A nanobody against a Paraburkholderia MarR family transcriptional regulator

The starting design was a 115-residue nanobody that sat against a helical surface of a MarR family transcriptional regulator and the adjoining loops. Structures and binding outcomes alike were computed predictions, not measurements. Numbering runs sequentially along each chain and follows no antibody scheme.

Target: MKIAQQETAVAAFHEHVPSISSTQCGVILDAIQPGHDYSMSELVEMTGLQKSSISARLNKMRADGVLEHGPERKCRISGRTINPVRRKTA

Starting design: EVQLVESGGGLVQAGESLRLSCAASGSSFPINWAGWYRQPPGKQREGVAAIYRSGATGYAESVKGRFAISKANAKNTVYLQMNSLRPEDTAVYYCKVSIDFRFYWGQGTQVTVSS

Predicted complex (target, then binder):
Amino acid sequence: MKIAQQETAVAAFHEHVPSISSTQCGVILDAIQPGHDYSMSELVEMTGLQKSSISARLNKMRADGVLEHGPERKCRISGRTINPVRRKTA
Amino acid sequence: EVQLVESGGGLVQAGESLRLSCAASGSSFPINWAGWYRQPPGKQREGVAAIYRSGATGYAESVKGRFAISKANAKNTVYLQMNSLRPEDTAVYYCKVSIDFRFYWGQGTQVTVSS
Repeated sequence: MKIAQQETAVAAFHEHVPSISSTQCGVILDAIQPGHDYSMSELVEMTGLQKSSISARLNKMRADGVLEHGPERKCRISGRTINPVRRKTA
Repeated sequence: EVQLVESGGGLVQAGESLRLSCAASGSSFPINWAGWYRQPPGKQREGVAAIYRSGATGYAESVKGRFAISKANAKNTVYLQMNSLRPEDTAVYYCKVSIDFRFYWGQGTQVTVSS
């Protein structure tokens, strides 16, 4: 099976799962309201993106100064103590 | 062509209850996540309640114990039950939903609580 022959399936996949990192960052940012914080598991449930995709985009956006970690709290999904992400304040 | 129809707002007296509804149409995909937000007069929009795909919920401290969010998946509809309303709950309420990797906002419904 050729990888190139799977590009048609990738195109159809674009209607349901964003395929480029800037689009996925946009979806994640649309989930994140200013003044609120979110765990990775919460963002998975909100966006439907895979955990690895969210992890990569959150790492990038924190490195770029767009997001930051907030105070520890319990995750609303897992109940585990986590450091949520939030929009970085000025 | 997803459309959200919000209903259930209005004018009530303090201590009364209202139930807001937000129905999604124009999509064959279910609501994965939903939240209610409100914008009080002259203030920034603030989060009120959220319900996640797992059924987990979250609330703003100012509404805990008074408001309850729920979701009817068969109707693709989200509800906000608002009990023991106070004048400070006066705001335009917006639903926000996640469907198929996109977020959508409702048009807003006015809730006015007189003292």

In CDR2, Tyr52 lay against the target's Glu42, Glu45, Met46, Arg76 and Ile77, while Arg53 and Ser54 hydrogen-bonded to its Glu45. Trp33 of CDR1 rested on target Met46. In CDR3, Lys96 and Ser98 bonded to the target backbone at Asp30 and Met46, respectively, beside the packed rings of Phe101 and Phe103. Framework residues Tyr37 and Trp105 met target Gln33, and the Gly47 backbone bonded to target His36. Each design was compared with the parent sequence, meaning the best so far, whose edits it inherited.

With isoleucine in place of Phe101, predicted binding was far looser than in the parent sequence. The ring had covered the target's Gly48 and Leu49, and the variant could not be placed reliably. A smaller, branched side chain may have fitted poorly with the rest of CDR3 as it then stood.

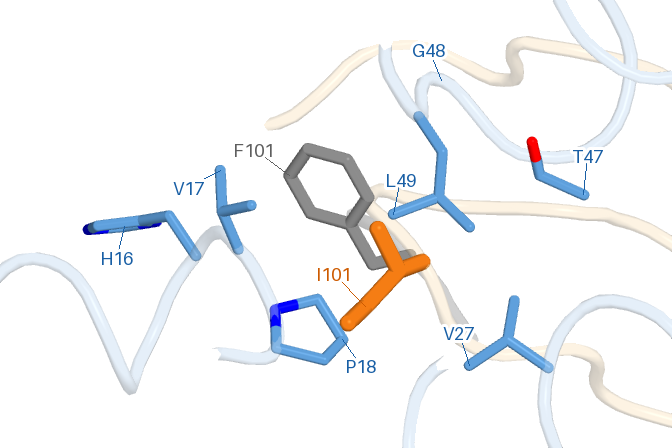
Isoleucine in place of Phe101, overlaid on the parent pose near target Val27, Gly48 and Leu49, with the old side chain gray, the new one orange and target residues blue. In every panel, a dashed line is a polar contact in that particular model; the text follows the consensus of the predictions, so the two can differ.

Phenylalanine in place of both Tyr52 and Asp100 was predicted to hurt binding badly, leaving no dependable pose. Tyr52 lost a hydroxyl that may have suited the target's charged Glu42, Glu45 and Arg76. Asp100 had no stable contact, but its share of the loss could not be separated.

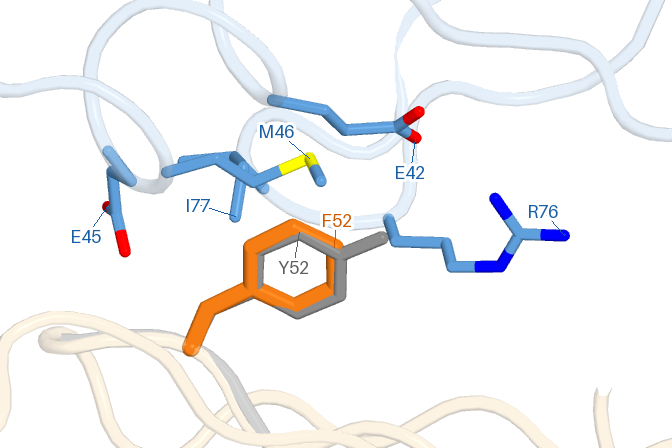
Phenylalanine in place of Tyr52, overlaid near target Glu42, Glu45, Met46 and Arg76.

Tryptophan in place of Tyr52, with alanine in place of Ser98, greatly weakened modelled binding, and the pose became uncertain. The larger ring may have crowded the tyrosine's site, while alanine lacked a hydroxyl to bond with the backbone of target Met46.

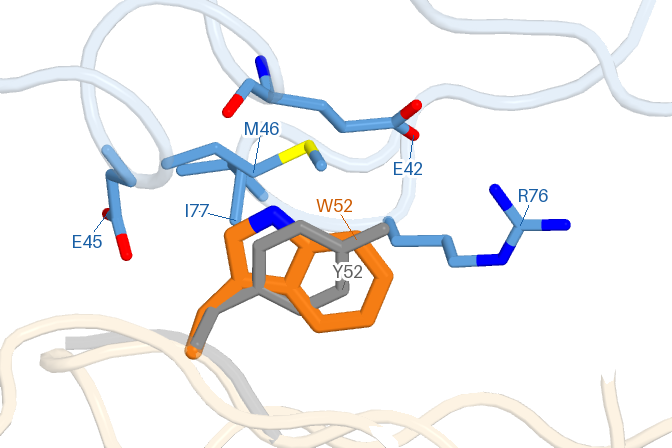
Tryptophan in place of Tyr52, overlaid near target Glu45, Met46 and Ile77.

A design with leucine in place of Phe29, histidine in place of Arg53 and valine in place of Ser54 was expected to bind much more loosely. No clear pose emerged. Phe29 had made no lasting contact, but the other two had bonded to target Glu45 through their backbones, and valine could not reproduce the additional bond from serine's side chain.

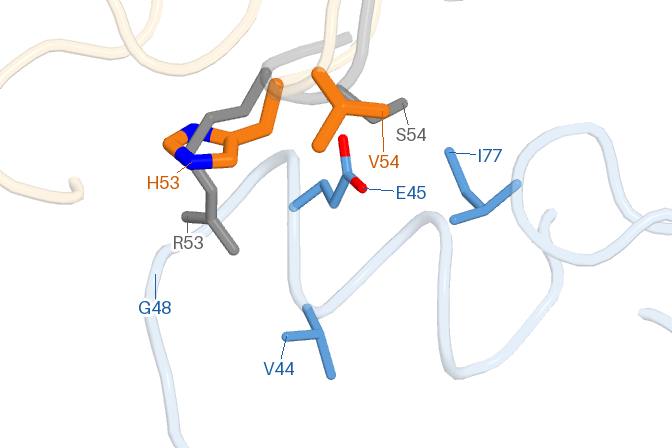
Histidine in place of Arg53 and valine in place of Ser54, overlaid near target Glu45.

Aspartate in place of Tyr52 appeared very damaging to predicted binding and gave no reliable pose. This lone edit removed a broad packing surface and set a negative charge beside the target's Glu42 and Glu45, so lost packing and repulsion were both plausible causes.

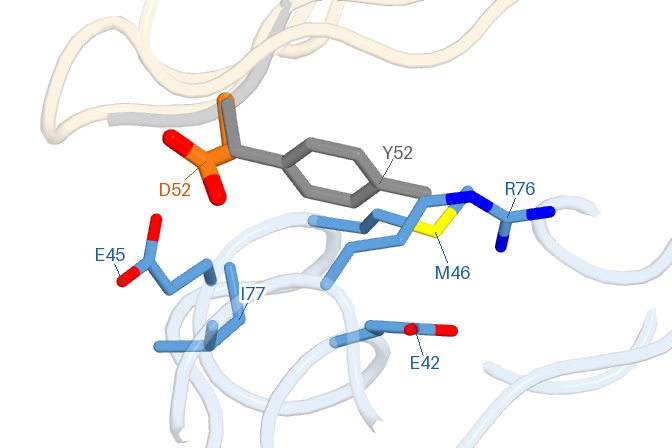
Aspartate in place of Tyr52, overlaid near target Glu42, Glu45 and Arg76.

With glutamate in place of Arg53, serine in place of Asp100 and tyrosine in place of Phe101, computed binding fell far below that of the parent sequence. The pose was unresolved. Glutamate may have been repelled by target Glu45, and tyrosine added a polar group to a ring that had lain on target Gly48 and Leu49.

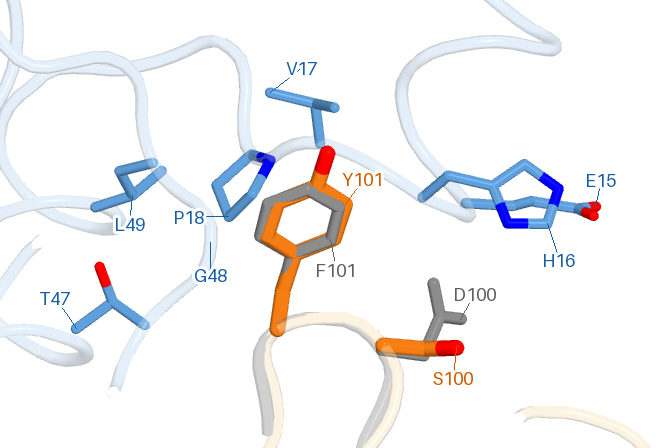
Tyrosine in place of Phe101 and serine in place of Asp100, overlaid near target Pro18, Gly48 and Leu49.

Valine in place of Ser98, phenylalanine in place of Asp100 and tyrosine in place of Phe101 gave a much looser predicted binder with no settled position. Valine offered no side-chain bond to the backbone of target Met46, although any of these CDR3 edits could have contributed.

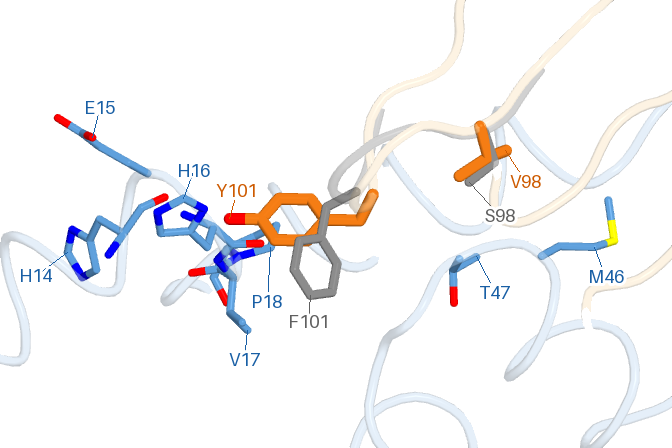
Tyrosine in place of Phe101 and valine in place of Ser98, overlaid near target His16, Met46 and Thr47.

Leucine in place of Phe101 was predicted to hurt binding, plainly though less severely. The packing on target Gly48 and Leu49 gave way to an uncertain pose, suggesting that hydrophobicity alone was insufficient here.

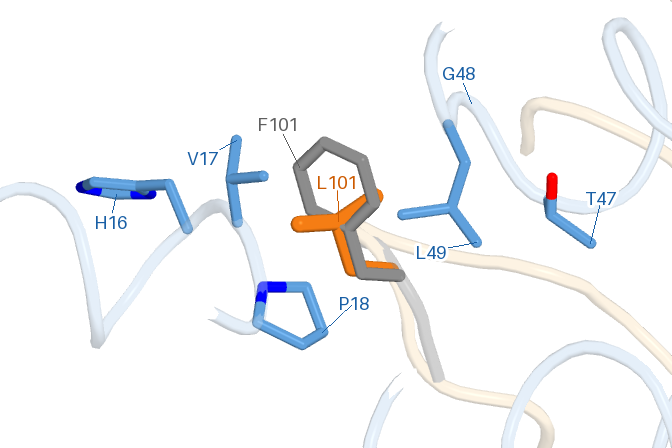
Leucine in place of Phe101, overlaid near target Thr47, Gly48 and Leu49.

Threonine in place of Ala56, with serine in place of Gly58, improved modelled binding. Ala56 had only grazed the target's Arg76 and Ile77, whereas Thr56 packed on Ile77, probably helped by its branched side chain. Ser58, like the glycine, just brushed Arg76. The edits were not tested separately, and both entered the parent sequence.

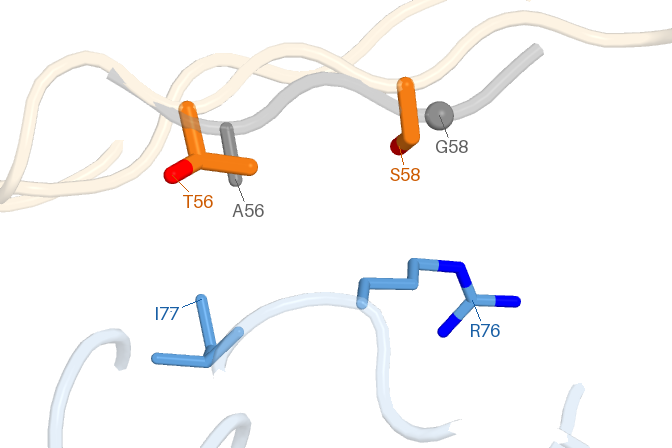
Threonine in place of Ala56 and serine in place of Gly58, beside target Arg76 and Ile77.

With aspartate in place of Thr56 and leucine in place of Phe101, binding was expected to be far looser, and no convincing pose was found. Aspartate put a charge where threonine had met the nonpolar target Ile77, and leucine had already fared poorly alone.

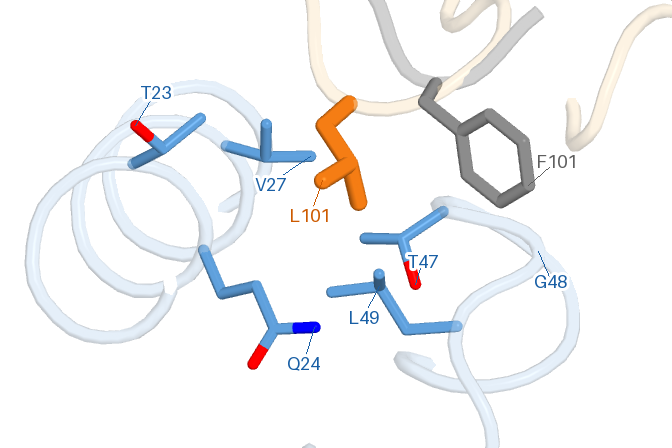
Leucine in place of Phe101, overlaid near target Val27, Gly48 and Leu49.

Phenylalanine in place of Ser98, with arginine in place of Phe103, sharply hurt predicted binding and left the pose in doubt. The first edit exchanged a small hydrogen-bonding group for bulk. The second replaced a ring packed on target Asp30, Ala31, Met46 and Thr47 with a flexible, charged chain.

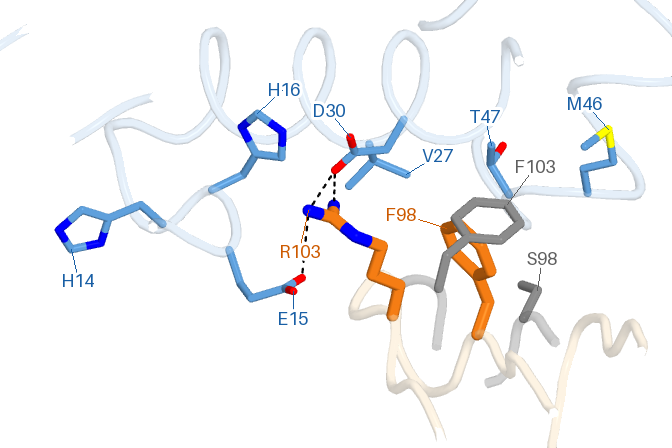
Arginine in place of Phe103 and phenylalanine in place of Ser98, near target Asp30, Met46 and Thr47.

Aspartate in place of Ser54, with proline in place of Thr56, greatly weakened computed binding. No pose was trustworthy. Aspartate faced the like charge of target Glu45, serine's former partner, and proline may have distorted the loop where it met target Ile77.

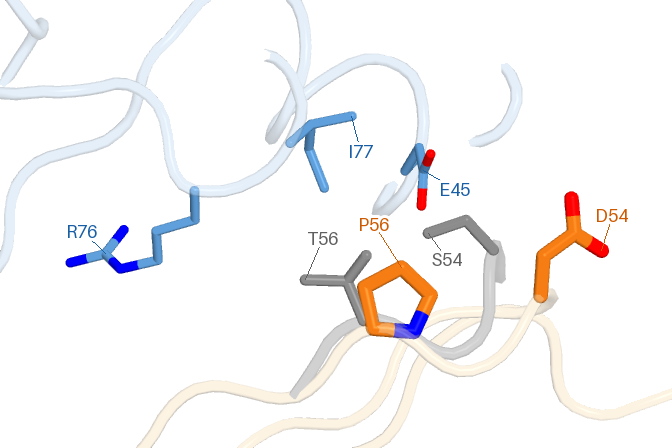
Aspartate in place of Ser54 and proline in place of Thr56, overlaid near target Glu45 and Ile77.

Threonine in place of Ser28, aspartate in place of Ser54 and glycine in place of Ser58 gave a far looser predicted binder that could not be positioned reliably. Ser28 and Ser58 had made little or no contact, so repulsion between Asp54 and target Glu45 was the likeliest cause, though it was not isolated.

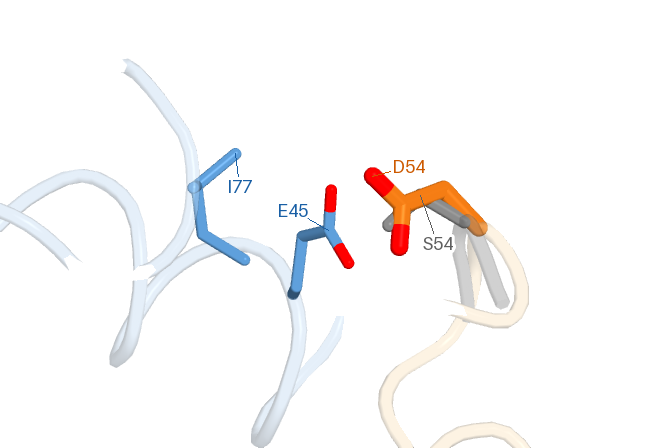
Aspartate in place of Ser54, overlaid near target Glu45 and Ile77.

Asparagine in place of Ser98 was predicted to help binding. It kept the bond to the backbone of target Met46 and added packing on Met46 and Thr47, suggesting that the longer polar side chain filled the space better. The binder's Asn32 also gained bonds to the backbone of target Glu45 and Met46, while Trp105 left target Gln33. Asn98 joined the parent sequence.

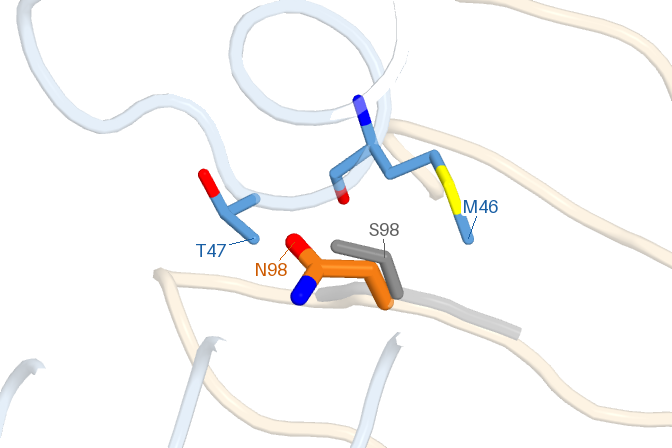
Asparagine in place of Ser98, beside target Met46 and Thr47.

Alanine in place of Arg53, asparagine in place of Asp100 and isoleucine in place of Phe101 together improved modelled binding, and all were kept. Ala53 retained the backbone bond to target Glu45, which evidently did not require arginine. Asn100 remained without a stable contact. Ile101 packed on target Val27 and Leu49, a nonpolar pair, where the ring had met Gly48 and Leu49, and Asn32 lost its bond to target Met46. Since isoleucine alone had been harmful in the starting design, its fit probably depended on the surrounding edits, and no single edit could be credited.

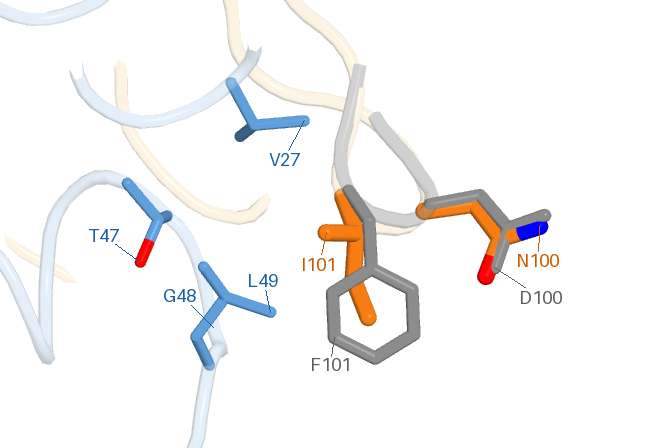
Isoleucine in place of Phe101 and asparagine in place of Asp100, near target Val27, Gly48 and Leu49.

With histidine in place of Asn98, predicted binding was far looser than in the parent sequence, and the pose was lost. The bulkier, rigid ring presumably could not match asparagine's backbone bond to target Met46 and its packing on Met46 and Thr47.

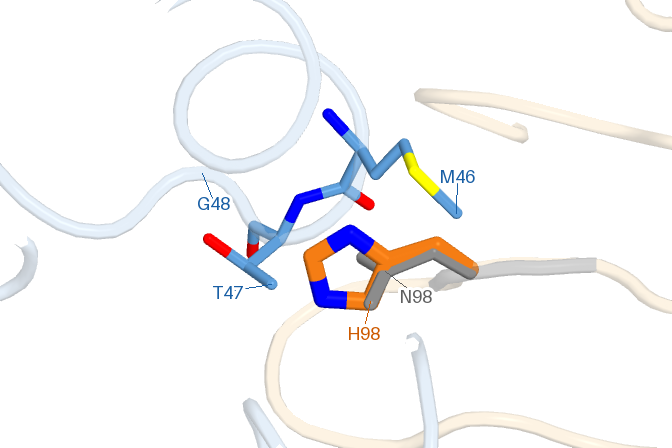
Histidine in place of Asn98, overlaid near target Met46, Thr47 and Gly48.

The best design overall carried Ala53, Thr56, Ser58, Asn98, Asn100 and Ile101. It was predicted to bind far better than the starting design, with a confidently modelled interface in which Ser58 packed on target Arg76 and Phe103 also reached target Val27.

Best design: EVQLVESGGGLVQAGESLRLSCAASGSSFPINWAGWYRQPPGKQREGVAAIYASGTTSYAESVKGRFAISKANAKNTVYLQMNSLRPEDTAVYYCKVNINIRFYWGQGTQVTVSS

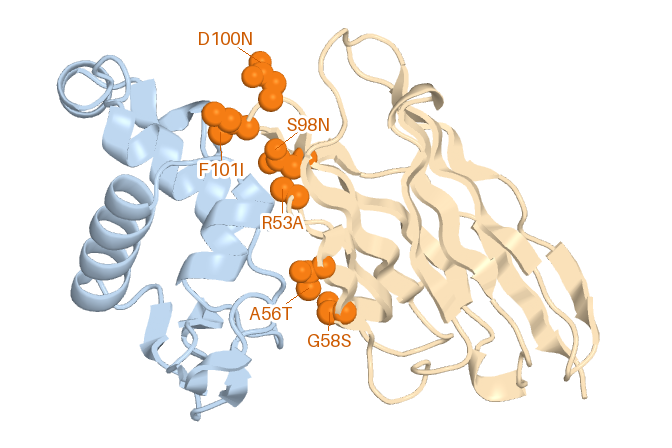
The whole complex, with the target pale blue, the binder pale orange and side chains that differ from the start as orange spheres.

The predictions favored a binder centered on the target's Glu45, Met46 and Thr47, with aromatic packing from Trp33, Tyr52 and Phe103 and hydrogen bonds from Asn32, the Ala53 backbone and Ser54. At binder position 98 they favored a compact polar side chain able to bond to the target backbone, with asparagine ahead of serine. Thr56 and Ser58 suited the target's Ile77 and Arg76, and Lys96 held the backbone of its Asp30. Position 101 called for a nonpolar side chain against target Leu49, with isoleucine favored only alongside other edits. They disfavored designs that replaced Tyr52 or Phe103, brought acidic side chains near target Glu45 or Ile77, or put nonpolar or ring-bearing residues at position 98, although much of that evidence came from combined edits.